# Mutating an antibody Fv against a bacterial ABM domain-containing protein

The target is a bacterial ABM domain-containing protein: MECFIFARFHARRGNESAVARALLEVVAPSREEPGCLSIHAFRSTRDPQLFYIHSRWKDEAAFENHAGLPHTVRFVGRVETLIDHPLEVTRAERIG

The starting Fv, numbered sequentially along each chain (H: heavy, L: light, target residues unprefixed): VH: EVQLVESGGGLVQPGGSLRLSCAASGFTLSKYRISWVRQAPGKGLEWVASIYGSVGNTDYADSVKGRFTISADTSKNTAYLQMNSLRAEDTAVYYCARQAELSYYLELWGQGTLVTVSS VL: DIQMTQSPSSLSASVGDRVTITCRASQDNEGFVAWYQQKPGKAPKLLIYSNSRLQSGVPSRFSGSGSGTDFTLTISSLQPEDFATYYCQQFYNRRFTFGQGTKVEIK

Computed backbone of the complex, before any changes:
């Protein structure tokens, strides 16, 4: 069953460019993982501090593998120093 | 009232077997990575094994690989550590702990269960 | 794999003292460190994560810093309840690695 991930990041004021850069740095190697079907980073058009990643994975095991890879671990640690709210991650299934 | 409770510790002879349980309450165990961490008397913390419950992905420390098996029973909301071929150096308090989603630290710990391996 | 070495192994301090504990990773994997407090007979308790983020409910006298291979836990003004053993921890290649611990004792 495909696994969908919605991640939400709220940059601390002044860290917006650093968050954007961190998102782009994790998206590229993640896209090359065999279990990654798609991954994209987004910035809110109305709130410059608000960012998202949406990703699709072959199954939950593929996402669990991704979560343990060095590029993901580095990304999470880095971005947590840049955001003012805890990182929000939601696992989802498609309903439409 | 989110908690983890370990059980199953006790005295066992070298070469013997023991199964530890880690019962979760207040959350669904299979949605988190659960780890066993042990502490020999007077010593530091040593990671032993981990499982992601819903998919059964497991990882083991080299010191226990081949002797210990981590598993989970989603219907009982419980993780297990089956310990075989026990040695004196396996004597420790065994903790289970929960890793937060996309997090690389252990946020929730049980109180531990003592395993003593002695003749 | 990564080894985490803490310094010092133990120290004696008085209430009100500033205490600094260091943790060194055997190689730079661009990782981050968590810090735990453990009192006798109790499970470890998370204090700091991602090098410098305070866990909810942890007093602000605790702080963490560092990057690369060198990381520090600081207690700005030691309190009676802070006499405990402290552990650093890193996650790498699906494994948790802990420092050997630093025991903070009353002088």
């Amino acid at each position: 069953m495909e696994c969908f991930i919605f991640a939400r990041f709220h940059a601390r004021r002044g860290n917006e460019s650093a968050v954007a850069r961190a998102l782009l740095e994790v998206v590229a190697p993640s896209r090359e993982e065999p279990g990654c079907l798609s991954i994209h980073a987004f910035r809110s058009t109305r709130d410059p501090q608000l960012f998202y990643i949406h990703s699709r994975w072959k199954d939950e095991a593929a996402f669990e593998n991704h979560a343990g890879l060095p590029h993901t671990v580095r990304f999470v640690g880095r971005v947590e120093t840049l955001i003012d709210h805890p990182l929000e991650v939601t696992r989802a299934e498609r309903i439409g | 009232e989110v908690q983890l409770v370990e059980s199953g510790g006790g005295l066992v002879q070298p070469g013997g077997s023991l199964r530890l349980s880690c019962a979760a309450s207040g959350f669904t165990l299979s949605k988190y990575r659960i780890s066993w961490v042990r502490q020999a008397p007077g010593k530091g913390l040593e990671w032993v094994a981990s499982i992601y419950g819903s998919v059964g992905n497991t990882d083991y420390a080299d010191s226990v690989k081949g002797r210990f098996t981590i598993s989970a029973d989603t219907s009982k909301n419980t993780a297990y550590l089956q310990m075989n071929s026990l040695r004196a150096e396996d004597t420790a308090v065994y903790y289970c702990a929960r890793q937060a989603e996309l997090s690389y630290y252990l946020e929730l710990w049980g109180q531990g269960t003592l395993v003593t391996v002695s003749s | 794999d990564i080894q985490m070495t803490q310094s010092p192994s133990s120290l004696s301090a008085s209430v009100g003292d500033r205490v600094t504990i260091t943790c060194r990773a055997s190689q730079d994997n661009e990782g981050f460190v968590a810090w735990y407090q453990q009192k006798p007979g109790k499970a470890p308790k998370l204090l700091i994560y991602s090098n410098s983020r305070l866990q909810s409910g942890v007093p602000s006298r605790f702080s963490g810093s560092g990057s690369g291979t060198d990381f520090t836990l600081t207690i700005s003004s030691l309190q009676p309840e802070d006499f405990a053993t402290y552990y650093c921890q890193q996650f790498y290649n699906r494994r948790f690695t802990f420092g050997q611990g630093t025991k903070v004792e009353i002088k």

All structures are predicted, and each outcome is computed from the modelled interface rather than measured.

## Variant 1

Problem: What happens with H:S54Q in CDR-H2 and L:F91L in CDR-L3?

Solution: Predicted affinity falls sharply, so the starting Fv remains the working design. Originally H:S54 hydrogen-bonds to E60 and L:F91 rests against V73. The variant cannot be placed reliably on the target, leaving its contacts unknown, and either mutation could be responsible.

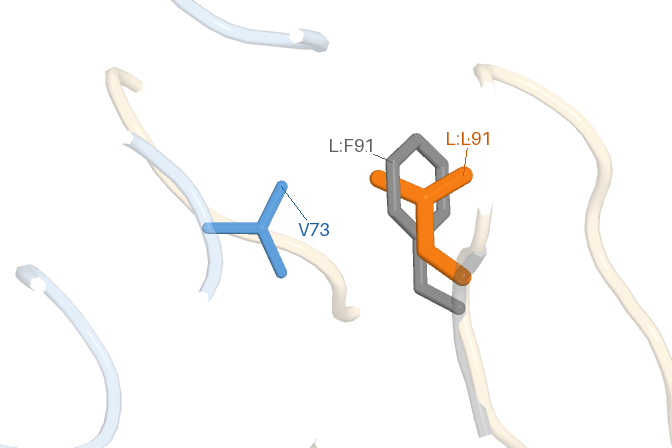
L:F91L beside V73, with the old side chain gray, the new one orange and the target blue. Dashes in these pictures mark polar contacts in a single prediction; a bond that most other predictions lack is treated as absent in the text.

## Variant 2

Problem: How do H:N57K in CDR-H2 and L:R53N in CDR-L2 fare?

Solution: Predicted binding is essentially unchanged, and neither is kept. Position H:57 only grazes the target either way. L:N53 retains a hydrogen bond to the E80 backbone, loses one to the I83 backbone and removes a positive charge near R12, effects that may cancel.

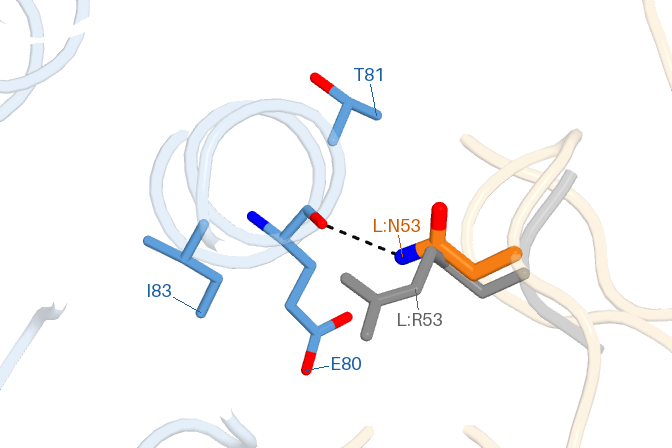
L:R53N with target residues E80, T81 and I83.

## Variant 3

Problem: What if L:F91L is paired with H:R33N in CDR-H1?

Solution: The variant scores far below the working design and is dropped. Beforehand, H:R33 only brushes E64 while L:F91 contacts V73; afterwards, no dependable binding mode emerges. Two such results with L:F91L suggest that V73 favors the aromatic ring, though the mutation is never tested alone.

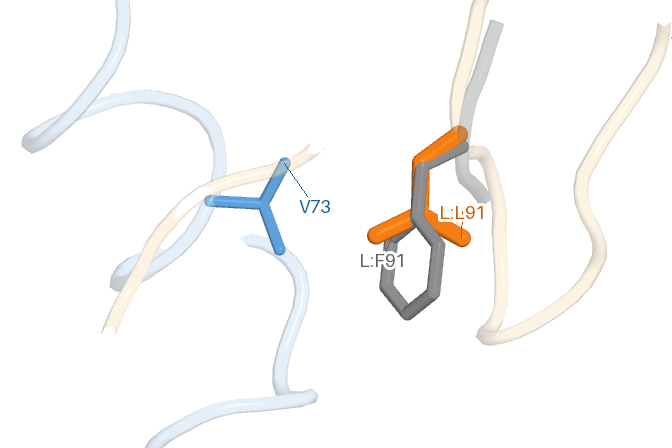
L:F91L next to target residue V73.

## Variant 4

Problem: What follows from L:E30G in CDR-L1 and L:N51T in CDR-L2?

Solution: Predicted binding is much weaker, and the working design stays. L:E30 lies against R74 and forms a salt bridge with it, whereas L:N51 has no consistent contact. Removing the carboxylate is a plausible cause, but the variant's placement is too uncertain to inspect.

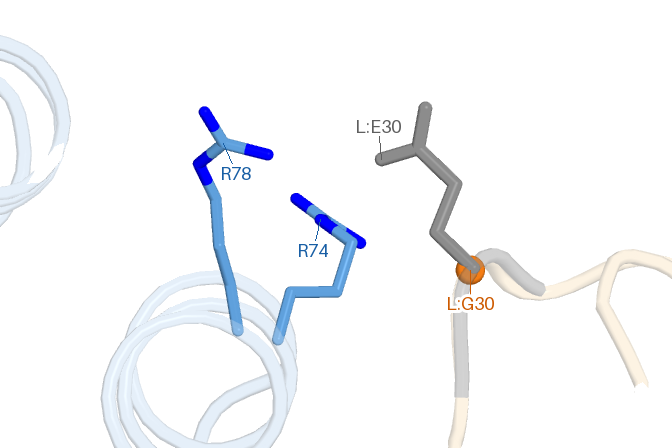
L:E30G with target residues R74 and R78.

## Variant 5

Problem: What is the effect of H:Y52I in CDR-H2 with L:S50R in CDR-L2?

Solution: The pair is predicted to diminish binding and is set aside. Isoleucine still meets E64 but loses the tyrosine's packing and hydrogen bond with R91. L:R50 settles against E80, which serine hardly reaches. Elsewhere, H:L102 leaves F63 and L:R53 loses its bond to I83, so the losses may outweigh the gains.

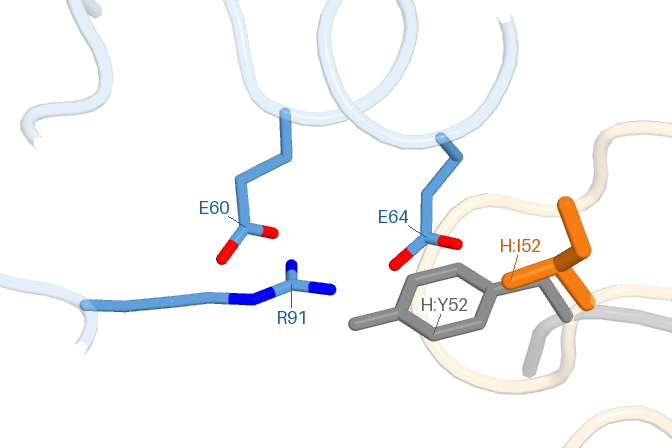
H:Y52I among target residues E60, E64 and R91.

## Variant 6

Problem: How does the design respond to H:S54I in CDR-H2 and H:Y104N in CDR-H3?

Solution: Predicted affinity falls, so both are discarded. H:Y104 covers A67, V73 and V76 and hydrogen-bonds to the A67 backbone, while the smaller asparagine offers only a bond to the V73 backbone. Isoleucine at H:54 lacks the hydroxyl that bonds to E60. Either loss could matter.

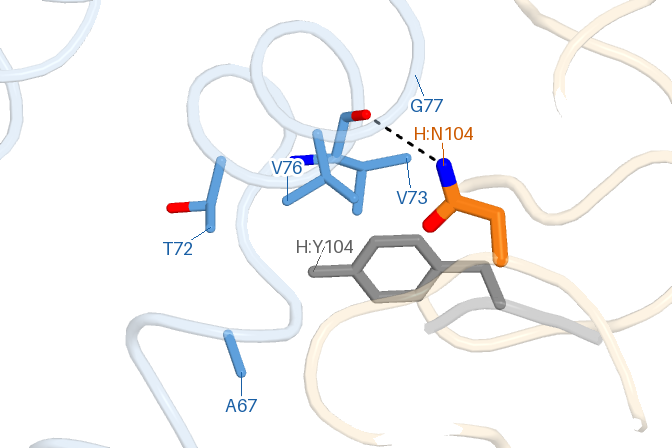
H:Y104N with target residues A67, V73 and V76.

## Variant 7

Problem: What comes of H:G53A in CDR-H2 and L:F32G in CDR-L1?

Solution: This variant scores far below the working design, which stands. Position H:53 makes no lasting contact in either form. The L:F32 ring lies over G77, where the target helix has no side chain, and glycine scarcely reaches that surface. The L:E30 salt bridge to R74 also disappears, suggesting a loosened CDR-L1.

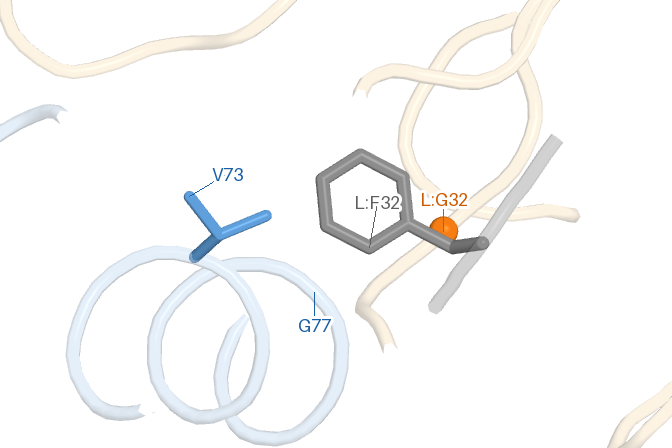
L:F32G opposite target residues V73 and G77.

## Variant 8

Problem: What do H:S103R in CDR-H3 and L:Y92M in CDR-L3 do?

Solution: Predicted affinity rises, and both enter the working design. Neither original residue engages the target steadily. H:R103 now forms a salt bridge with E80, leans on L87 and hydrogen-bonds to its backbone, while the flexible, nonpolar L:M92 fits against P70 and V73. Either set of contacts could supply the gain.

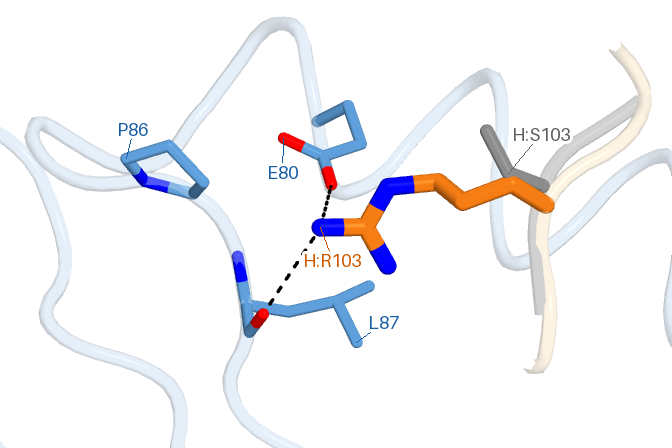
H:S103R with target residues E80, P86 and L87.

## Variant 9

Problem: How about the framework mutation L:Y49M with L:R53Y in CDR-L2?

Solution: Predicted binding is weaker, and neither is retained. In the working design, L:Y49 rests on E80, while L:R53 forms a salt bridge with E80 and bonds to the E80 and I83 backbones. Methionine makes no stable contact and the new tyrosine merely skims P86. A new L:S50 hydrogen bond to E80 apparently cannot compensate.

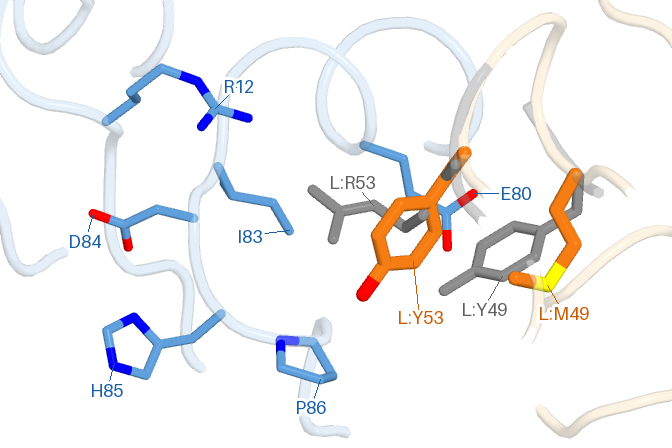
L:R53Y and L:Y49M near target residues R12, E80, I83 and P86.

## Variant 10

Problem: Where do H:E101Y in CDR-H3 and L:F91Q in CDR-L3 lead?

Solution: They are predicted to diminish binding greatly and are dropped. Tyrosine cannot reproduce the H:E101 salt bridge to R91, and polar glutamine is probably a poor substitute for the ring against V73. No trustworthy complex emerges, so this reading rests on the old contacts.

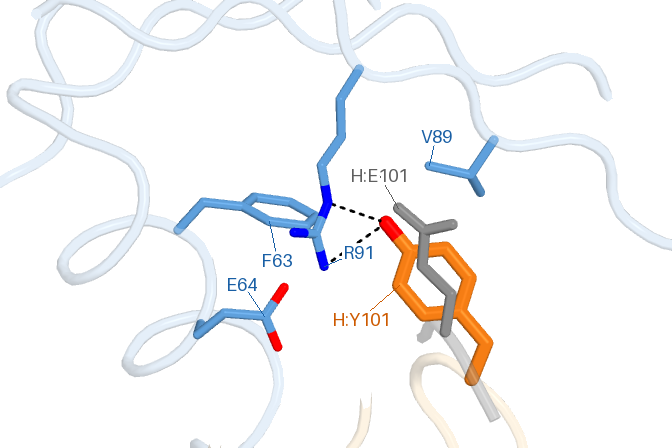
H:E101Y with target residues F63, E64, V89 and R91.

## Variant 11

Problem: What results from H:Y52K in CDR-H2 and H:L106F in CDR-H3?

Solution: The variant scores above the working design and replaces it. Lysine gives up the tyrosine's current hydrogen bond to E60 but keeps the packing against E64 and adds a salt bridge there, despite approaching the positive R91. H:S54 and H:V55 pick up contacts with E60. Charge pairing may explain the gain, although H:F106, with no steady target contact, could act indirectly.

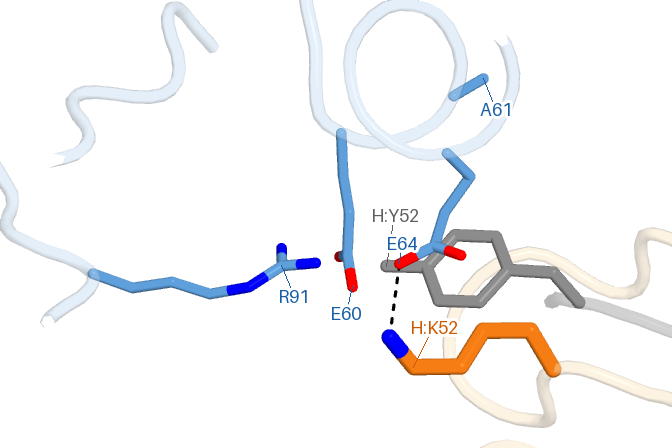
H:Y52K among target residues E60, A61, E64 and R91.

## Variant 12

Problem: What happens with L:S50D in CDR-L2 and L:R94Y in CDR-L3?

Solution: Predicted affinity falls steeply, leaving the working design in place. L:Y94 packs against N65 and G68 and hydrogen-bonds to N65, where arginine makes only glancing contact. However, L:D50 replaces a hydrogen bond to E80 with a neighboring negative charge, and bonds to E60, R74 and L87 vanish elsewhere. Repulsion at E80 plausibly helps outweigh the added contacts.

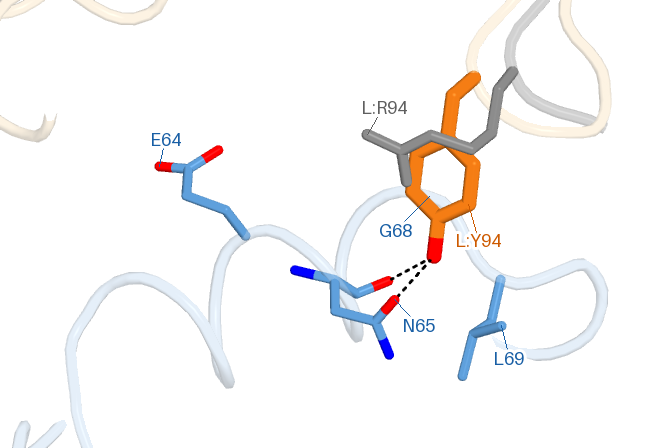
L:R94Y with target residues E64, N65 and G68.

## Variant 13

Problem: How does L:R53Y fare alongside L:N29Q in CDR-L1?

Solution: The variant scores below the working design and is not adopted. Position L:29 bonds to R74 through its own backbone, which glutamine preserves. Tyrosine at L:53 again loses the hydrogen bonds to the E80 and I83 backbones, making it the likelier cause.

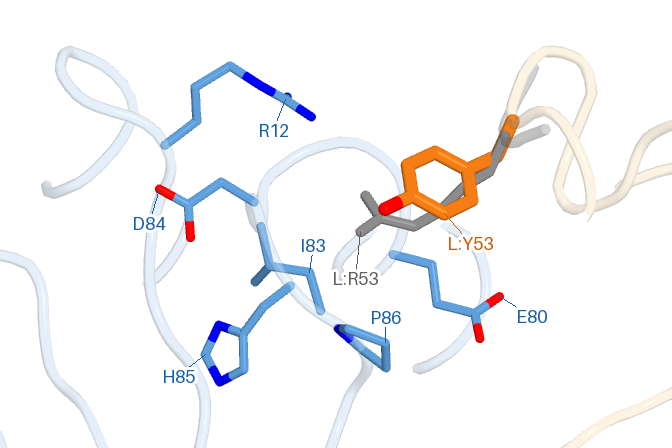
L:R53Y near target residues R12, E80 and I83.

## Variant 14

Problem: What if the CDR-H3 reversion H:R103S accompanies L:F32P in CDR-L1?

Solution: Predicted affinity holds roughly level, and the working design is unchanged. Serine gives up the arginine's contacts with E80 and L87, but L:S50 and H:L102 now pack against those residues, respectively. Proline still covers G77, trading R74 and R78 for V73. H:R103 may therefore be dispensable, or the new contacts may mask its loss.

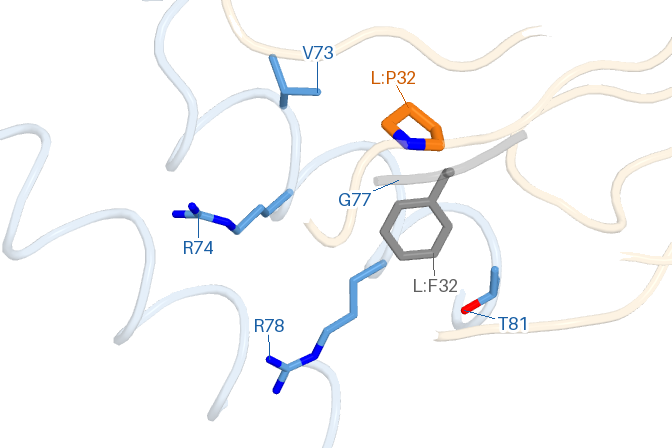
L:F32P with target residues V73, R74, G77 and R78.

## Variant 15

Problem: What is the effect of L:F32R in CDR-L1 with L:R53S in CDR-L2?

Solution: Predicted binding is far weaker, and both are rejected. L:F32 sits against R74, G77 and R78, so arginine there would probably face repulsion. Serine at L:53 may be too short to reach the E80 and I83 backbones. The variant has no reliable placement in which to check either idea.

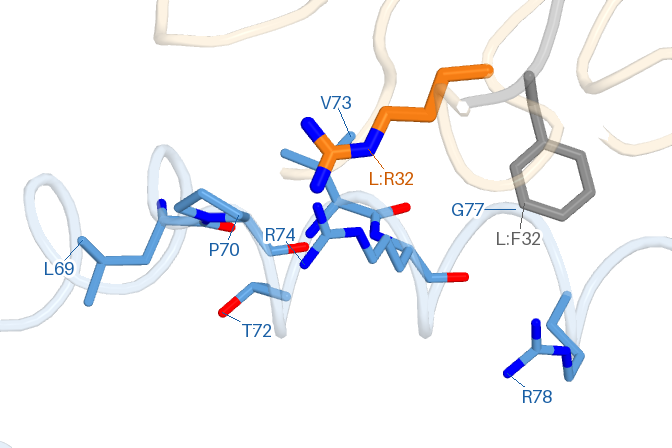
L:F32R, overlaid on the working design's pose, with target residues V73, R74, G77 and R78.

## Variant 16

Problem: What comes of H:Y105R in CDR-H3 and L:N29D in CDR-L1?

Solution: The pair is predicted to boost binding and is carried forward. H:Y105 hardly meets E80, whereas arginine forms a salt bridge with it. H:R103 meanwhile loses its own bridge to E80 and its bond to L87. L:D29 keeps the backbone hydrogen bond to R74, and its charge may suit that basic neighborhood. With one bridge traded for another, the contacts do not fully explain the gain.

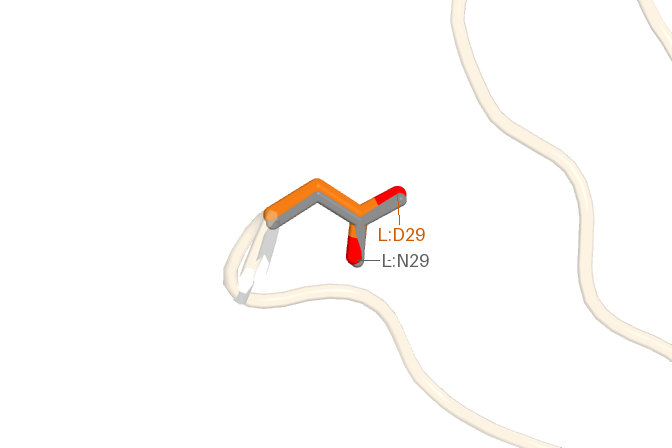
L:N29D, with no target residue near enough to be drawn.

## What the target wants from a binder

Variant 16 is the best design overall and scores far above the start. It carries H:Y52K, H:S103R, H:Y105R, H:L106F, L:N29D and L:Y92M.

Its sequence is: VH: EVQLVESGGGLVQPGGSLRLSCAASGFTLSKYRISWVRQAPGKGLEWVASIKGSVGNTDYADSVKGRFTISADTSKNTAYLQMNSLRAEDTAVYYCARQAELRYRFELWGQGTLVTVSS VL: DIQMTQSPSSLSASVGDRVTITCRASQDDEGFVAWYQQKPGKAPKLLIYSNSRLQSGVPSRFSGSGSGTDFTLTISSLQPEDFATYYCQQFMNRRFTFGQGTKVEIK

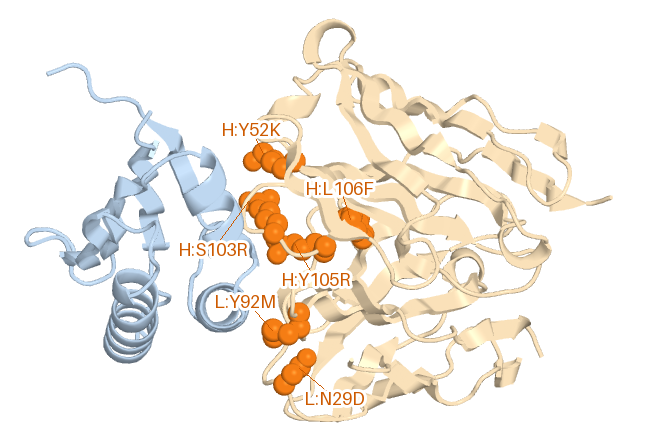
The final complex, with the target pale blue, the binder pale orange and side chains that differ from the start as orange spheres.

Because mutations come in pairs, preferences at single positions are inferences. The predictions favor a nonpolar center: H:L102 against F63, A67 and V89, aromatic H:Y104 and L:F91 around V73, and L:M92 against P70 and V73. At L:32, phenylalanine covers G77, and proline appears tolerable.

Around that center, they favor complementary charges: basic H:R33 and H:K52 for E64, basic H:R105 for E80, and acidic H:E101 and L:E30 for R91 and R74, respectively. Small hydroxyl side chains at H:54 and L:50 bond to E60 and E80, while L:53 suits a donor that reaches the target backbone, such as arginine or asparagine.

The predictions disfavor variants that strip the rings from L:91 or H:104, remove the acids at L:30 or H:101, or place glycine or arginine at L:32, tyrosine at L:53, or aspartate at L:50 beside E80.